Engineer: The target is the ribonuclease P protein component from an unclassified Flavobacteriaceae bacterium, and the binder is an antibody Fv.
Target sequence: MFSLPKLFRLKNENQIKLLFDKGKTITYGGITLKYLQTNDELKVGFSAPKRRFPKAVLRNKIKRRMRESFRLQYREILGVDFKGLGYFIFTSKKEVKTSDVHRTFTNILTKWKNSEA
Starting heavy-chain and light-chain sequences: VH: DVQLQESGPSLVKPSQTLSLTCSVTGDSLTRHYWSWIRKFPGNRLEYMGYVIYKGDAYYNPSLKSRISITRDTSKNQYYLDLNSVTTEDTATYYCANGFLRYWGQGTLVTVSA VL: DIVLTQSPATLSVTPGNSVSLSCRASQSEYIVVHWYQQKSHESPRLLIKYNRERLSGIPSRFRGRGRGTRFRLSINSVETEDFGMYFCQQNLGATITFGGGTKLEIK
Nothing here was measured: the structures, and every effect on binding, are a model's predictions. Residues are numbered sequentially along each chain. The first mutant has threonine in place of light-chain Asn91, in CDR-L3. How does it do?

Analyst: It is far inferior to the parent, the starting design, by the score. In the parent, Asn91 hydrogen-bonds to target Arg103 and rests against target Thr106. The mutant's modelled placement is too uncertain to show what Thr91 does instead. One plausible reason is the loss of asparagine's polar amide beside Arg103. The parent stays.

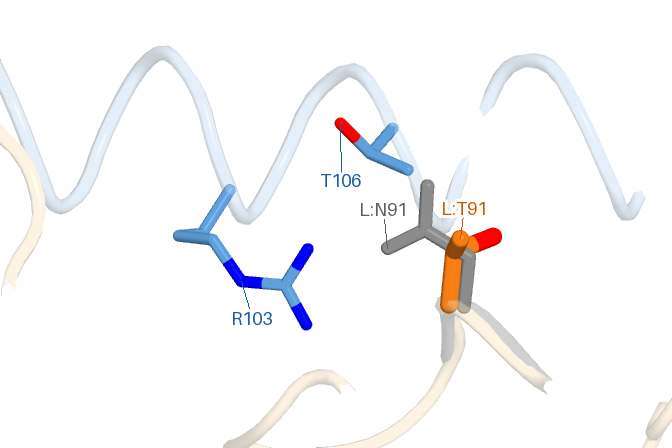
Threonine in place of light-chain Asn91, near target Arg103 and Thr106; the old side chain is gray, the new one orange and the target's residues blue. Here and below, any dashes link polar atoms that lie close in one sampled model; only those that persist from model to model count as bonds in the text.

Engineer: Next, three replacements on that parent: aspartate in place of heavy-chain Lys54 in CDR-H2, threonine in place of light-chain Asn91, and glutamate in place of light-chain Ala94, also in CDR-L3.

Analyst: Together they are predicted to improve binding. Lys54 had no steady partner, whereas Asp54 hydrogen-bonds to target Thr98. Thr91 now holds Arg103 through its backbone, and residue 94 only grazes Tyr28 and Arg103 before and after. Heavy-chain Tyr33 gives up contacts with Leu72 and Gln73. An acid may suit this lysine- and arginine-rich surface better than a lysine does, but the three effects can't be separated. This mutant becomes the parent.

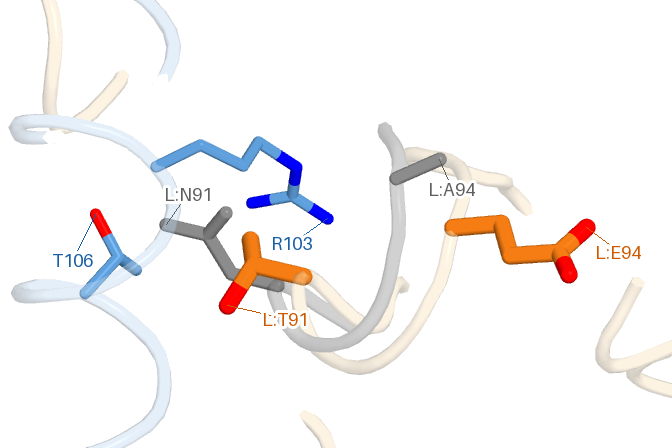
Threonine in place of light-chain Asn91 and glutamate in place of light-chain Ala94, with target Arg103 and Thr106.

Engineer: Now serine in place of heavy-chain Asp54, glutamate in place of heavy-chain Asp56, also in CDR-H2, and tyrosine in place of light-chain Leu92 in CDR-L3.

Analyst: This mutant underperforms the parent in silico by a large margin. In the parent, Asp56 forms a salt bridge with target Lys97 and hydrogen-bonds to Ser99 and to the backbone of Thr98 and Ser99. Asp54 binds Thr98, and Leu92 sits against Asn107 and Thr110. The mutant's pose is unreliable, so its new contacts can't be read. Glutamate keeps the charge but is longer, which may not fit so closely held a site; no single replacement can be blamed. The parent is kept.

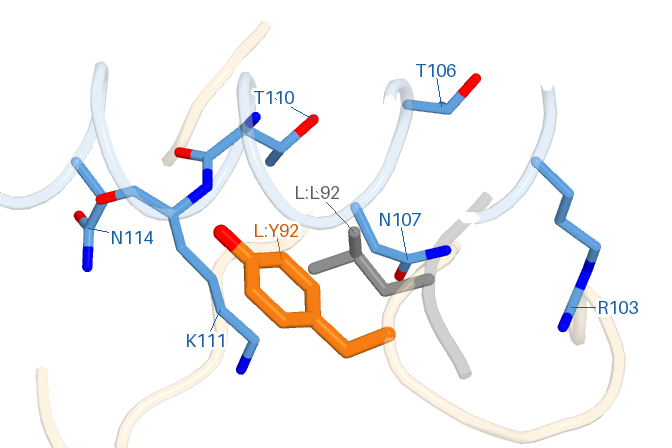
Tyrosine in place of light-chain Leu92, with target Arg103, Thr106, Asn107, Thr110, Lys111 and Asn114.

Engineer: What about three heavy-chain replacements: tyrosine in place of Arg31 in CDR-H1, threonine in place of Asp56, and tyrosine in place of Arg101 in CDR-H3?

Analyst: Binding is predicted to be impaired, again severely. The antibody settles in a different pose. Thr56 finds no steady partner, and Tyr101 trades Arg101's salt bridge with target Glu76 for a hydrogen bond to Glu41. Residue 31 makes only slight contact either way. Losing two charged side chains that had charged partners may have loosened the original pose, though the trio can't be untangled. The parent is unchanged.

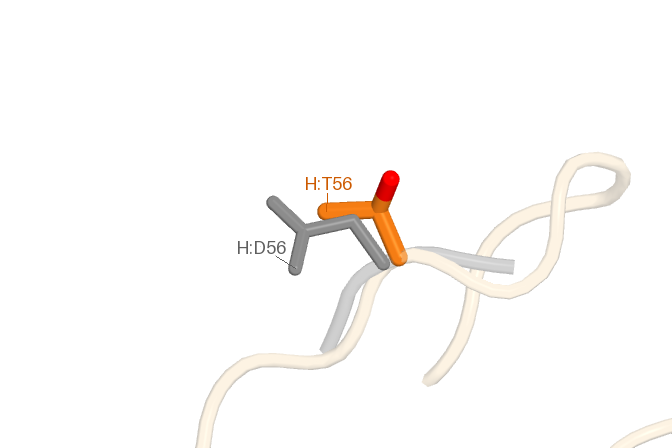
Threonine in place of heavy-chain Asp56, with the old binder laid onto the new pose; no target residue is close enough to be drawn.

Engineer: A single replacement, then: tyrosine in place of heavy-chain Gly98, in CDR-H3.

Analyst: The mutant is superior by the score, and the gain belongs to this replacement alone. Gly98 had no side chain to offer and no steady contact. Tyr98 lies against target Thr106 and hydrogen-bonds to it. Nearby, heavy-chain Tyr33 regains Leu72 and a hydrogen bond to His102, while Tyr50 and Ile52 lose their contacts with His102. A large ring with a polar hydroxyl probably fills space that glycine left open. This is the new parent.

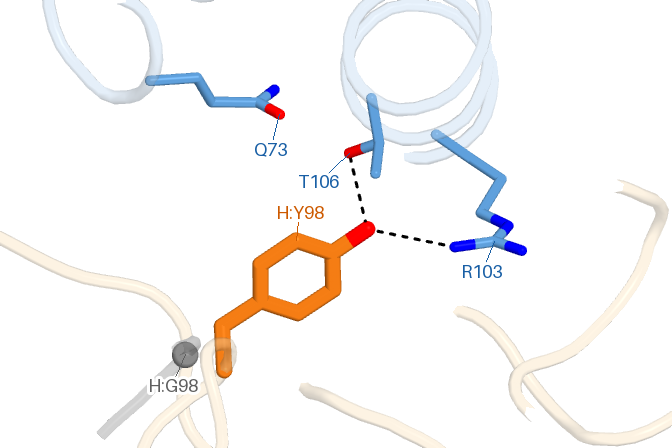
Tyrosine in place of heavy-chain Gly98, with target Gln73, Arg103 and Thr106.

Engineer: Histidine in place of heavy-chain Arg31, with methionine in place of heavy-chain Phe99 in CDR-H3?

Analyst: Far inferior by the score. Phe99 lies against target Gln73, Glu76 and Ile77 in the parent, while Arg31 only brushes Leu72. The mutant's placement can't be trusted, so neither new side chain can be assessed. Methionine is greasy but lacks phenylalanine's flat ring, which may matter here; the pairing with His31 leaves that open. The parent remains.

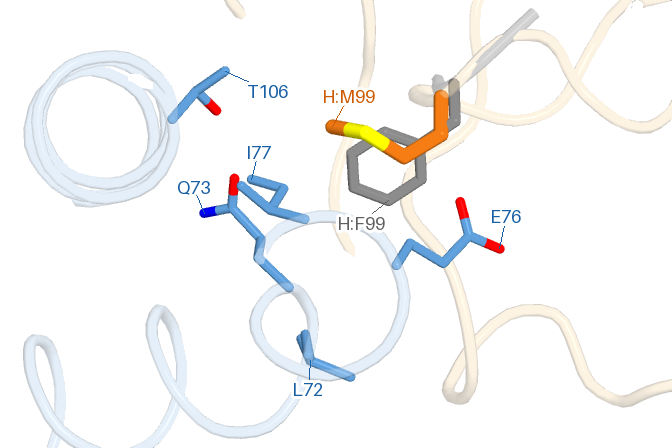
Methionine in place of heavy-chain Phe99, with target Leu72, Gln73, Glu76, Ile77 and Thr106.

Engineer: And asparagine in place of heavy-chain Phe99, on its own?

Analyst: That too underperforms in silico, by a wide margin, and here the replacement stands alone. The model again gives no dependable pose. Asparagine is small and polar, so it probably can't replace the broad hydrophobic contact Phe99 makes with Gln73, Glu76 and Ile77. The parent holds.

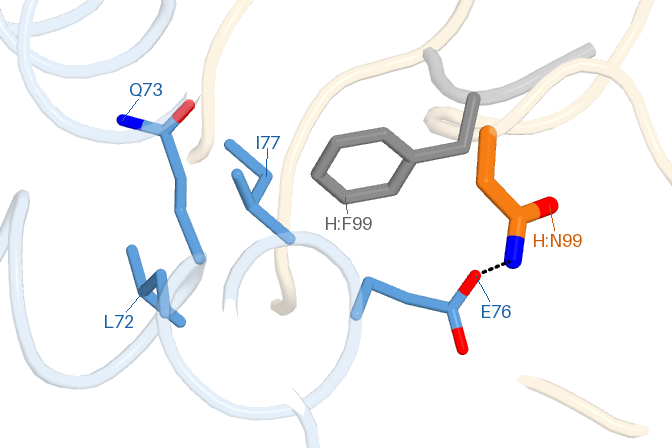
Asparagine in place of heavy-chain Phe99, with target Leu72, Gln73, Glu76 and Ile77.

Engineer: Consider glutamine in place of heavy-chain Tyr53 in CDR-H2, plus valine in place of light-chain Tyr50 in CDR-L2.

Analyst: Predicted binding falls sharply. Tyr53 touches target Phe2, Leu72 and His102 and hydrogen-bonds to His102; Gln53 just skims Leu72. Val50 leaves Ile77 and Lys113 for Thr110 and Asn114. A regained salt bridge between heavy-chain Arg101 and Glu76 doesn't make up for it. Both replacements remove an aromatic ring, the likely common fault, but their shares are unknown. The parent stands.

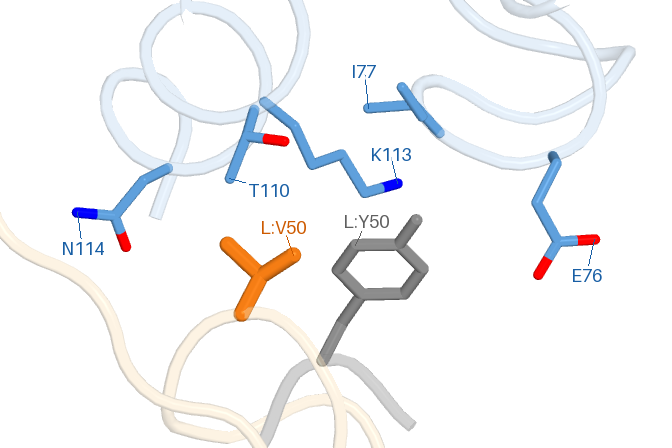
Valine in place of light-chain Tyr50, with target Glu76, Ile77, Thr110, Lys113 and Asn114.

Engineer: Methionine in place of heavy-chain Tyr33 in CDR-H1, and tryptophan in place of heavy-chain Tyr58 in CDR-H2?

Analyst: The pair scores about level with the parent, which is therefore kept. Met33 still touches target Gln73 and His102 but loses Leu72 and both of Tyr33's hydrogen bonds. Trp58 merely grazes Ser99 and Asp100, where Tyr58 had rested on Ser99 and Arg103. Heavy-chain Ile52 picks up His102, which may offset part of the loss.

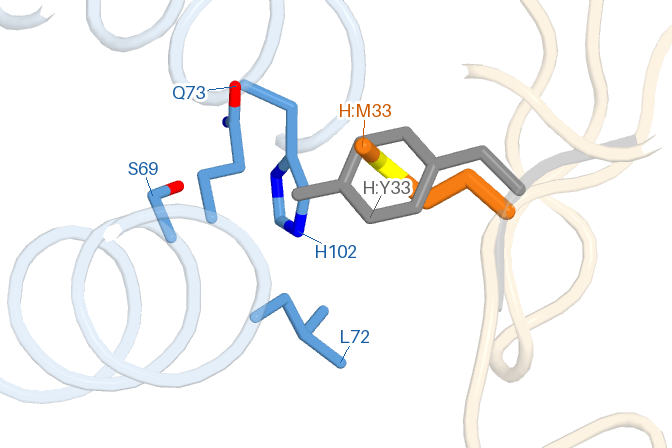
Methionine in place of heavy-chain Tyr33, with target Ser69, Leu72, Gln73 and His102.

Engineer: Next, alanine in place of heavy-chain Ile52 in CDR-H2 and proline in place of light-chain Ile96 in CDR-L3.

Analyst: This mutant outperforms the parent in silico. Ala52 has only a light touch on target Thr98, where Ile52 met both Thr98 and Ser99. Pro96 makes firmer contact with Arg103 than Ile96 did. Around them, heavy-chain Tyr50 reaches Ser99, Tyr53 reaches Thr98 and Tyr98 reaches His102. The smaller alanine may give those tyrosines room, but the credit is shared. It becomes the parent.

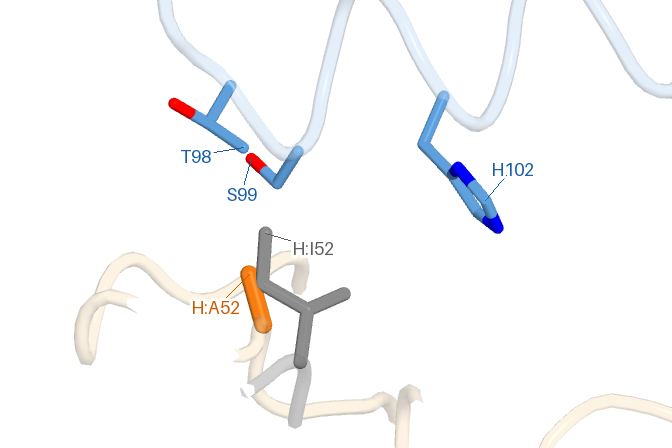
Alanine in place of heavy-chain Ile52, with target Thr98, Ser99 and His102.

Engineer: Now threonine in place of heavy-chain Asp56, arginine in place of light-chain Val32 in CDR-L1, and glutamine in place of light-chain Gly93 in CDR-L3.

Analyst: The trio is inferior by the score. Thr56 still touches target Lys97 and hydrogen-bonds to the backbone of Ser99, but the salt bridge to Lys97 is gone. Arg32 stays against Asn114, as Val32 was. Gln93 loses the backbone hydrogen bonds Gly93 made to Tyr28, Arg103 and Asn107. The missing negative charge opposite Lys97 is a likely factor, not a proven one. The parent is retained.

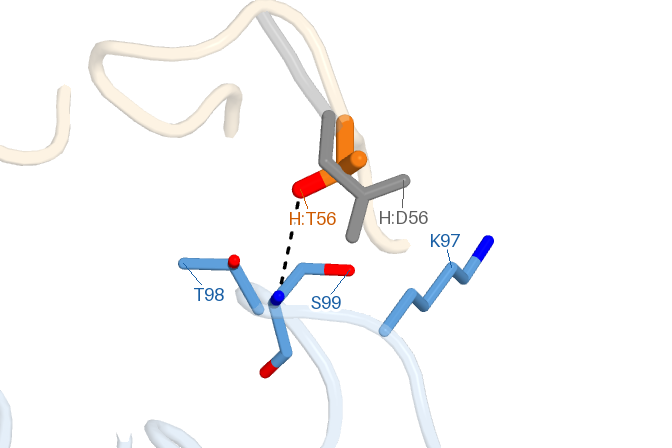
Threonine in place of heavy-chain Asp56, with target Lys97, Thr98 and Ser99.

Engineer: Valine in place of heavy-chain Tyr33, together with phenylalanine in place of light-chain Tyr50?

Analyst: Together they are predicted to improve binding. Val33 keeps target His102 and gives up Leu72. Phe50 holds Ile77 and Lys113 and adds Glu76. Heavy-chain Tyr98 regains Thr106, though Asp56 loses its salt bridge with Lys97. Phenylalanine keeps the ring and is more hydrophobic, which may suit Ile77; how much each replacement contributes is unknown. This mutant is now the parent.

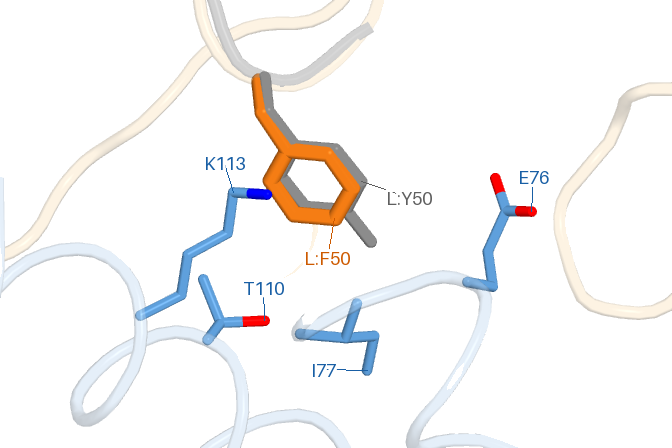
Phenylalanine in place of light-chain Tyr50, with target Glu76, Ile77, Thr110 and Lys113.

Engineer: Two light-chain replacements: alanine in place of Tyr30 in CDR-L1 and serine in place of Phe50.

Analyst: No real change in the score, so the parent stays. That is surprising from the contacts: Ala30 only skims target Asn114, losing Lys111, and Ser50 has no steady partner where Phe50 had three. Light-chain Val32 gains Thr110, but that hardly explains the tie.

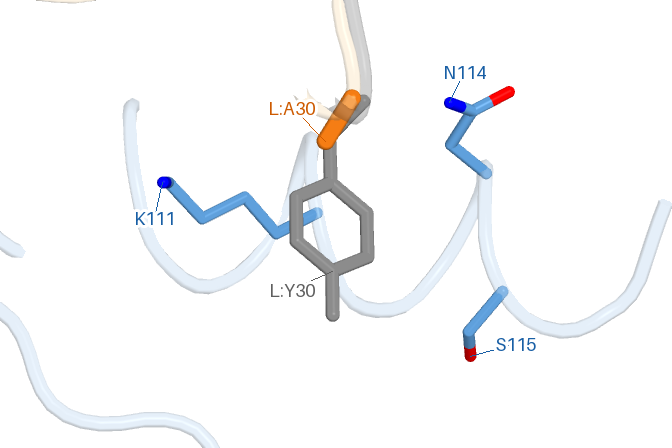
Alanine in place of light-chain Tyr30, with target Lys111, Asn114 and Ser115.

Engineer: Glycine in place of heavy-chain Asp54, asparagine in place of light-chain Tyr30 and isoleucine in place of light-chain Leu92?

Analyst: Roughly equal to the parent by the score, and not adopted. Gly54 keeps a hydrogen bond to target Thr98, now through its backbone. Asn30 retains Lys111 but not Asn114. Ile92 keeps Thr110, loses its packing against Asn107, and moves its backbone hydrogen bond from Arg103 to Asn107. Isoleucine is close to leucine in size and greasiness, which may help explain why so little changes.

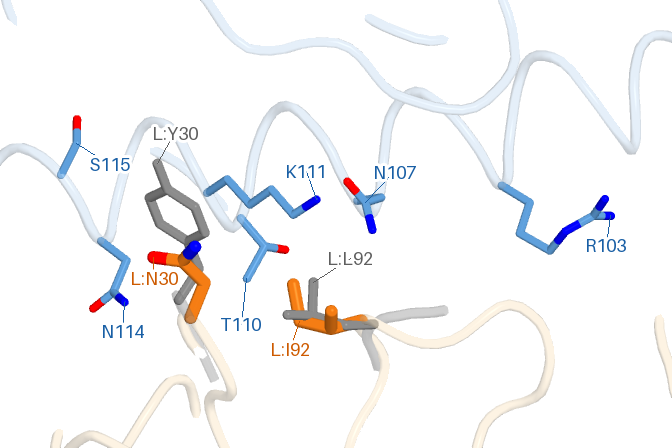
Isoleucine in place of light-chain Leu92 and asparagine in place of light-chain Tyr30, with target Arg103, Asn107, Thr110, Lys111, Asn114 and Ser115.

Engineer: Just arginine in place of light-chain Gly93?

Analyst: It matches the parent in silico, which therefore remains. Arg93 has no steady contact, and Gly93's backbone hydrogen bonds to target Tyr28, Arg103 and Asn107 disappear. New contacts from heavy-chain Tyr58 to Arg103, and from light-chain Val32 and Phe50 to Thr110, may compensate.

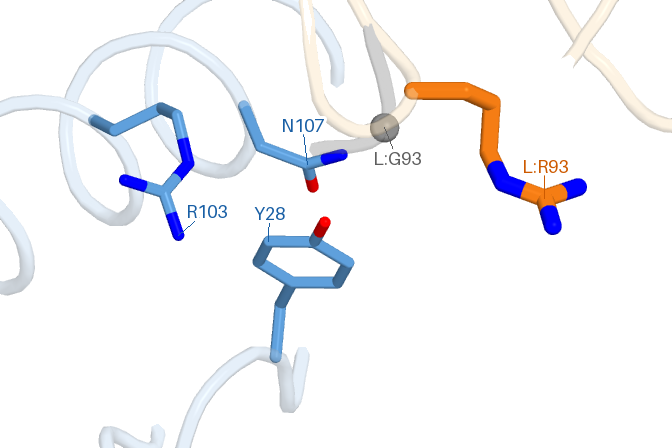
Arginine in place of light-chain Gly93, with target Tyr28, Arg103 and Asn107.

Engineer: Arginine in place of light-chain Tyr30, again alone?

Analyst: Another near tie, with the parent kept. Arg30 only grazes target Asn114 and loses Lys111, a residue whose like charge should discourage it. Light-chain Glu29 now forms a salt bridge with Lys111, which may balance the loss.

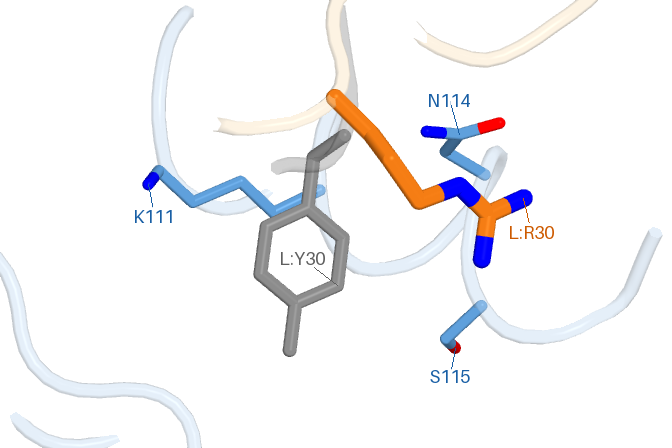
Arginine in place of light-chain Tyr30, with target Lys111, Asn114 and Ser115.

Engineer: Tyrosine in place of light-chain Phe50, and asparagine in place of light-chain Thr91?

Analyst: The score barely separates this mutant from the parent, which stays. Tyr50 hydrogen-bonds to target Glu76 but loses Ile77 and Lys113. Asn91 keeps the same backbone hydrogen bond to Arg103. The new polar contact may roughly pay for the lost hydrophobic one.

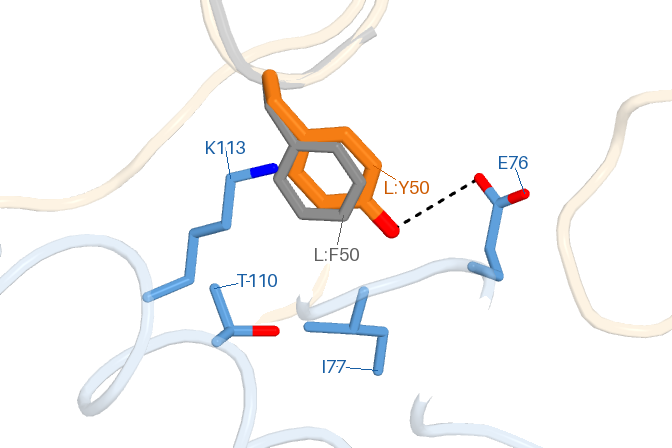
Tyrosine in place of light-chain Phe50, with target Glu76, Ile77, Thr110 and Lys113.

Engineer: Serine in place of heavy-chain Tyr50 in CDR-H2, with serine in place of light-chain Thr95 in CDR-L3?

Analyst: Again about equal by the score, and the parent is kept. Tyr50 touches target Ser99 and Arg103 and hydrogen-bonds to the backbone of Ser99; Ser50 does none of this. Residue 95 just brushes Arg103 either way. Heavy-chain Asp56 and Tyr58 both move onto Ser99, perhaps covering the gap.

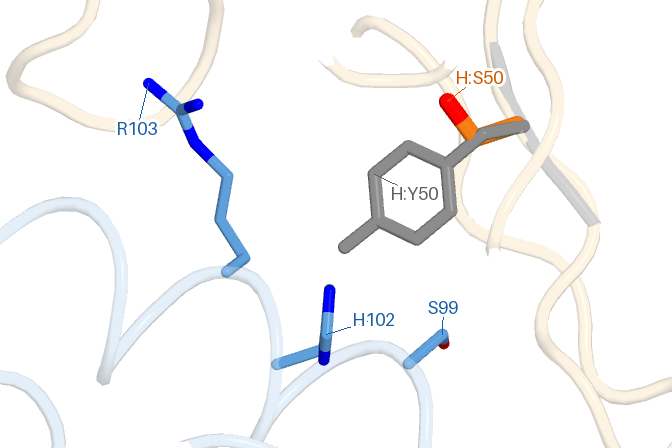
Serine in place of heavy-chain Tyr50, with target Ser99, His102 and Arg103.

Engineer: Which design is best overall?

Analyst: The mutant that brought in heavy-chain Val33 and light-chain Phe50. It also carries heavy-chain Ala52, Asp54 and Tyr98, and light-chain Thr91, Glu94 and Pro96. It is far superior to the starting design by the score, with a confidently predicted interface.
Final heavy-chain and light-chain sequences: VH: DVQLQESGPSLVKPSQTLSLTCSVTGDSLTRHVWSWIRKFPGNRLEYMGYVAYDGDAYYNPSLKSRISITRDTSKNQYYLDLNSVTTEDTATYYCANYFLRYWGQGTLVTVSA VL: DIVLTQSPATLSVTPGNSVSLSCRASQSEYIVVHWYQQKSHESPRLLIKFNRERLSGIPSRFRGRGRGTRFRLSINSVETEDFGMYFCQQTLGETPTFGGGTKLEIK

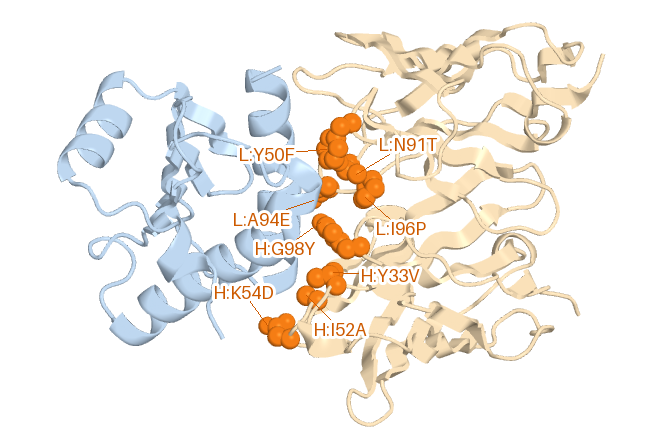
The whole final complex, with the target pale blue, the binder pale orange and the side chains that differ from the start as orange spheres.

Engineer: So what does this target want from a binder?

Analyst: The predictions favor aromatic side chains in CDR-H3. Heavy-chain Phe99 covers Gln73, Glu76 and Ile77, and asparagine there is ruinous by itself. Tyr98, beside His102 and Thr106, is the one gain traced to a single replacement.

In CDR-H2, they favor keeping Asp56 near Lys97, Thr98 and Ser99: every mutant that replaces it scores worse, though always with other changes. Tyr53 also looks worth keeping, on the evidence of one double mutant. Asp54 arrives with a gain, yet glycine there is tolerated in a triple mutant.

On the light chain, an aromatic at 50 suits Ile77 and Lys113, but the evidence is mixed: valine appears in a poor pair, serine in a tied one. Charges should oppose the target's, as light-chain Lys49 does with Glu76 and Glu53 with Lys113.

Other positions are forgiving. Heavy-chain 33 accepts smaller hydrophobic side chains, and light-chain 30 accepts several types. Light-chain 91 depends on context: threonine fails alone in the starting design but sits well in the final one. What to avoid, above all, is trading Phe99 for something small and polar, or giving up Asp56.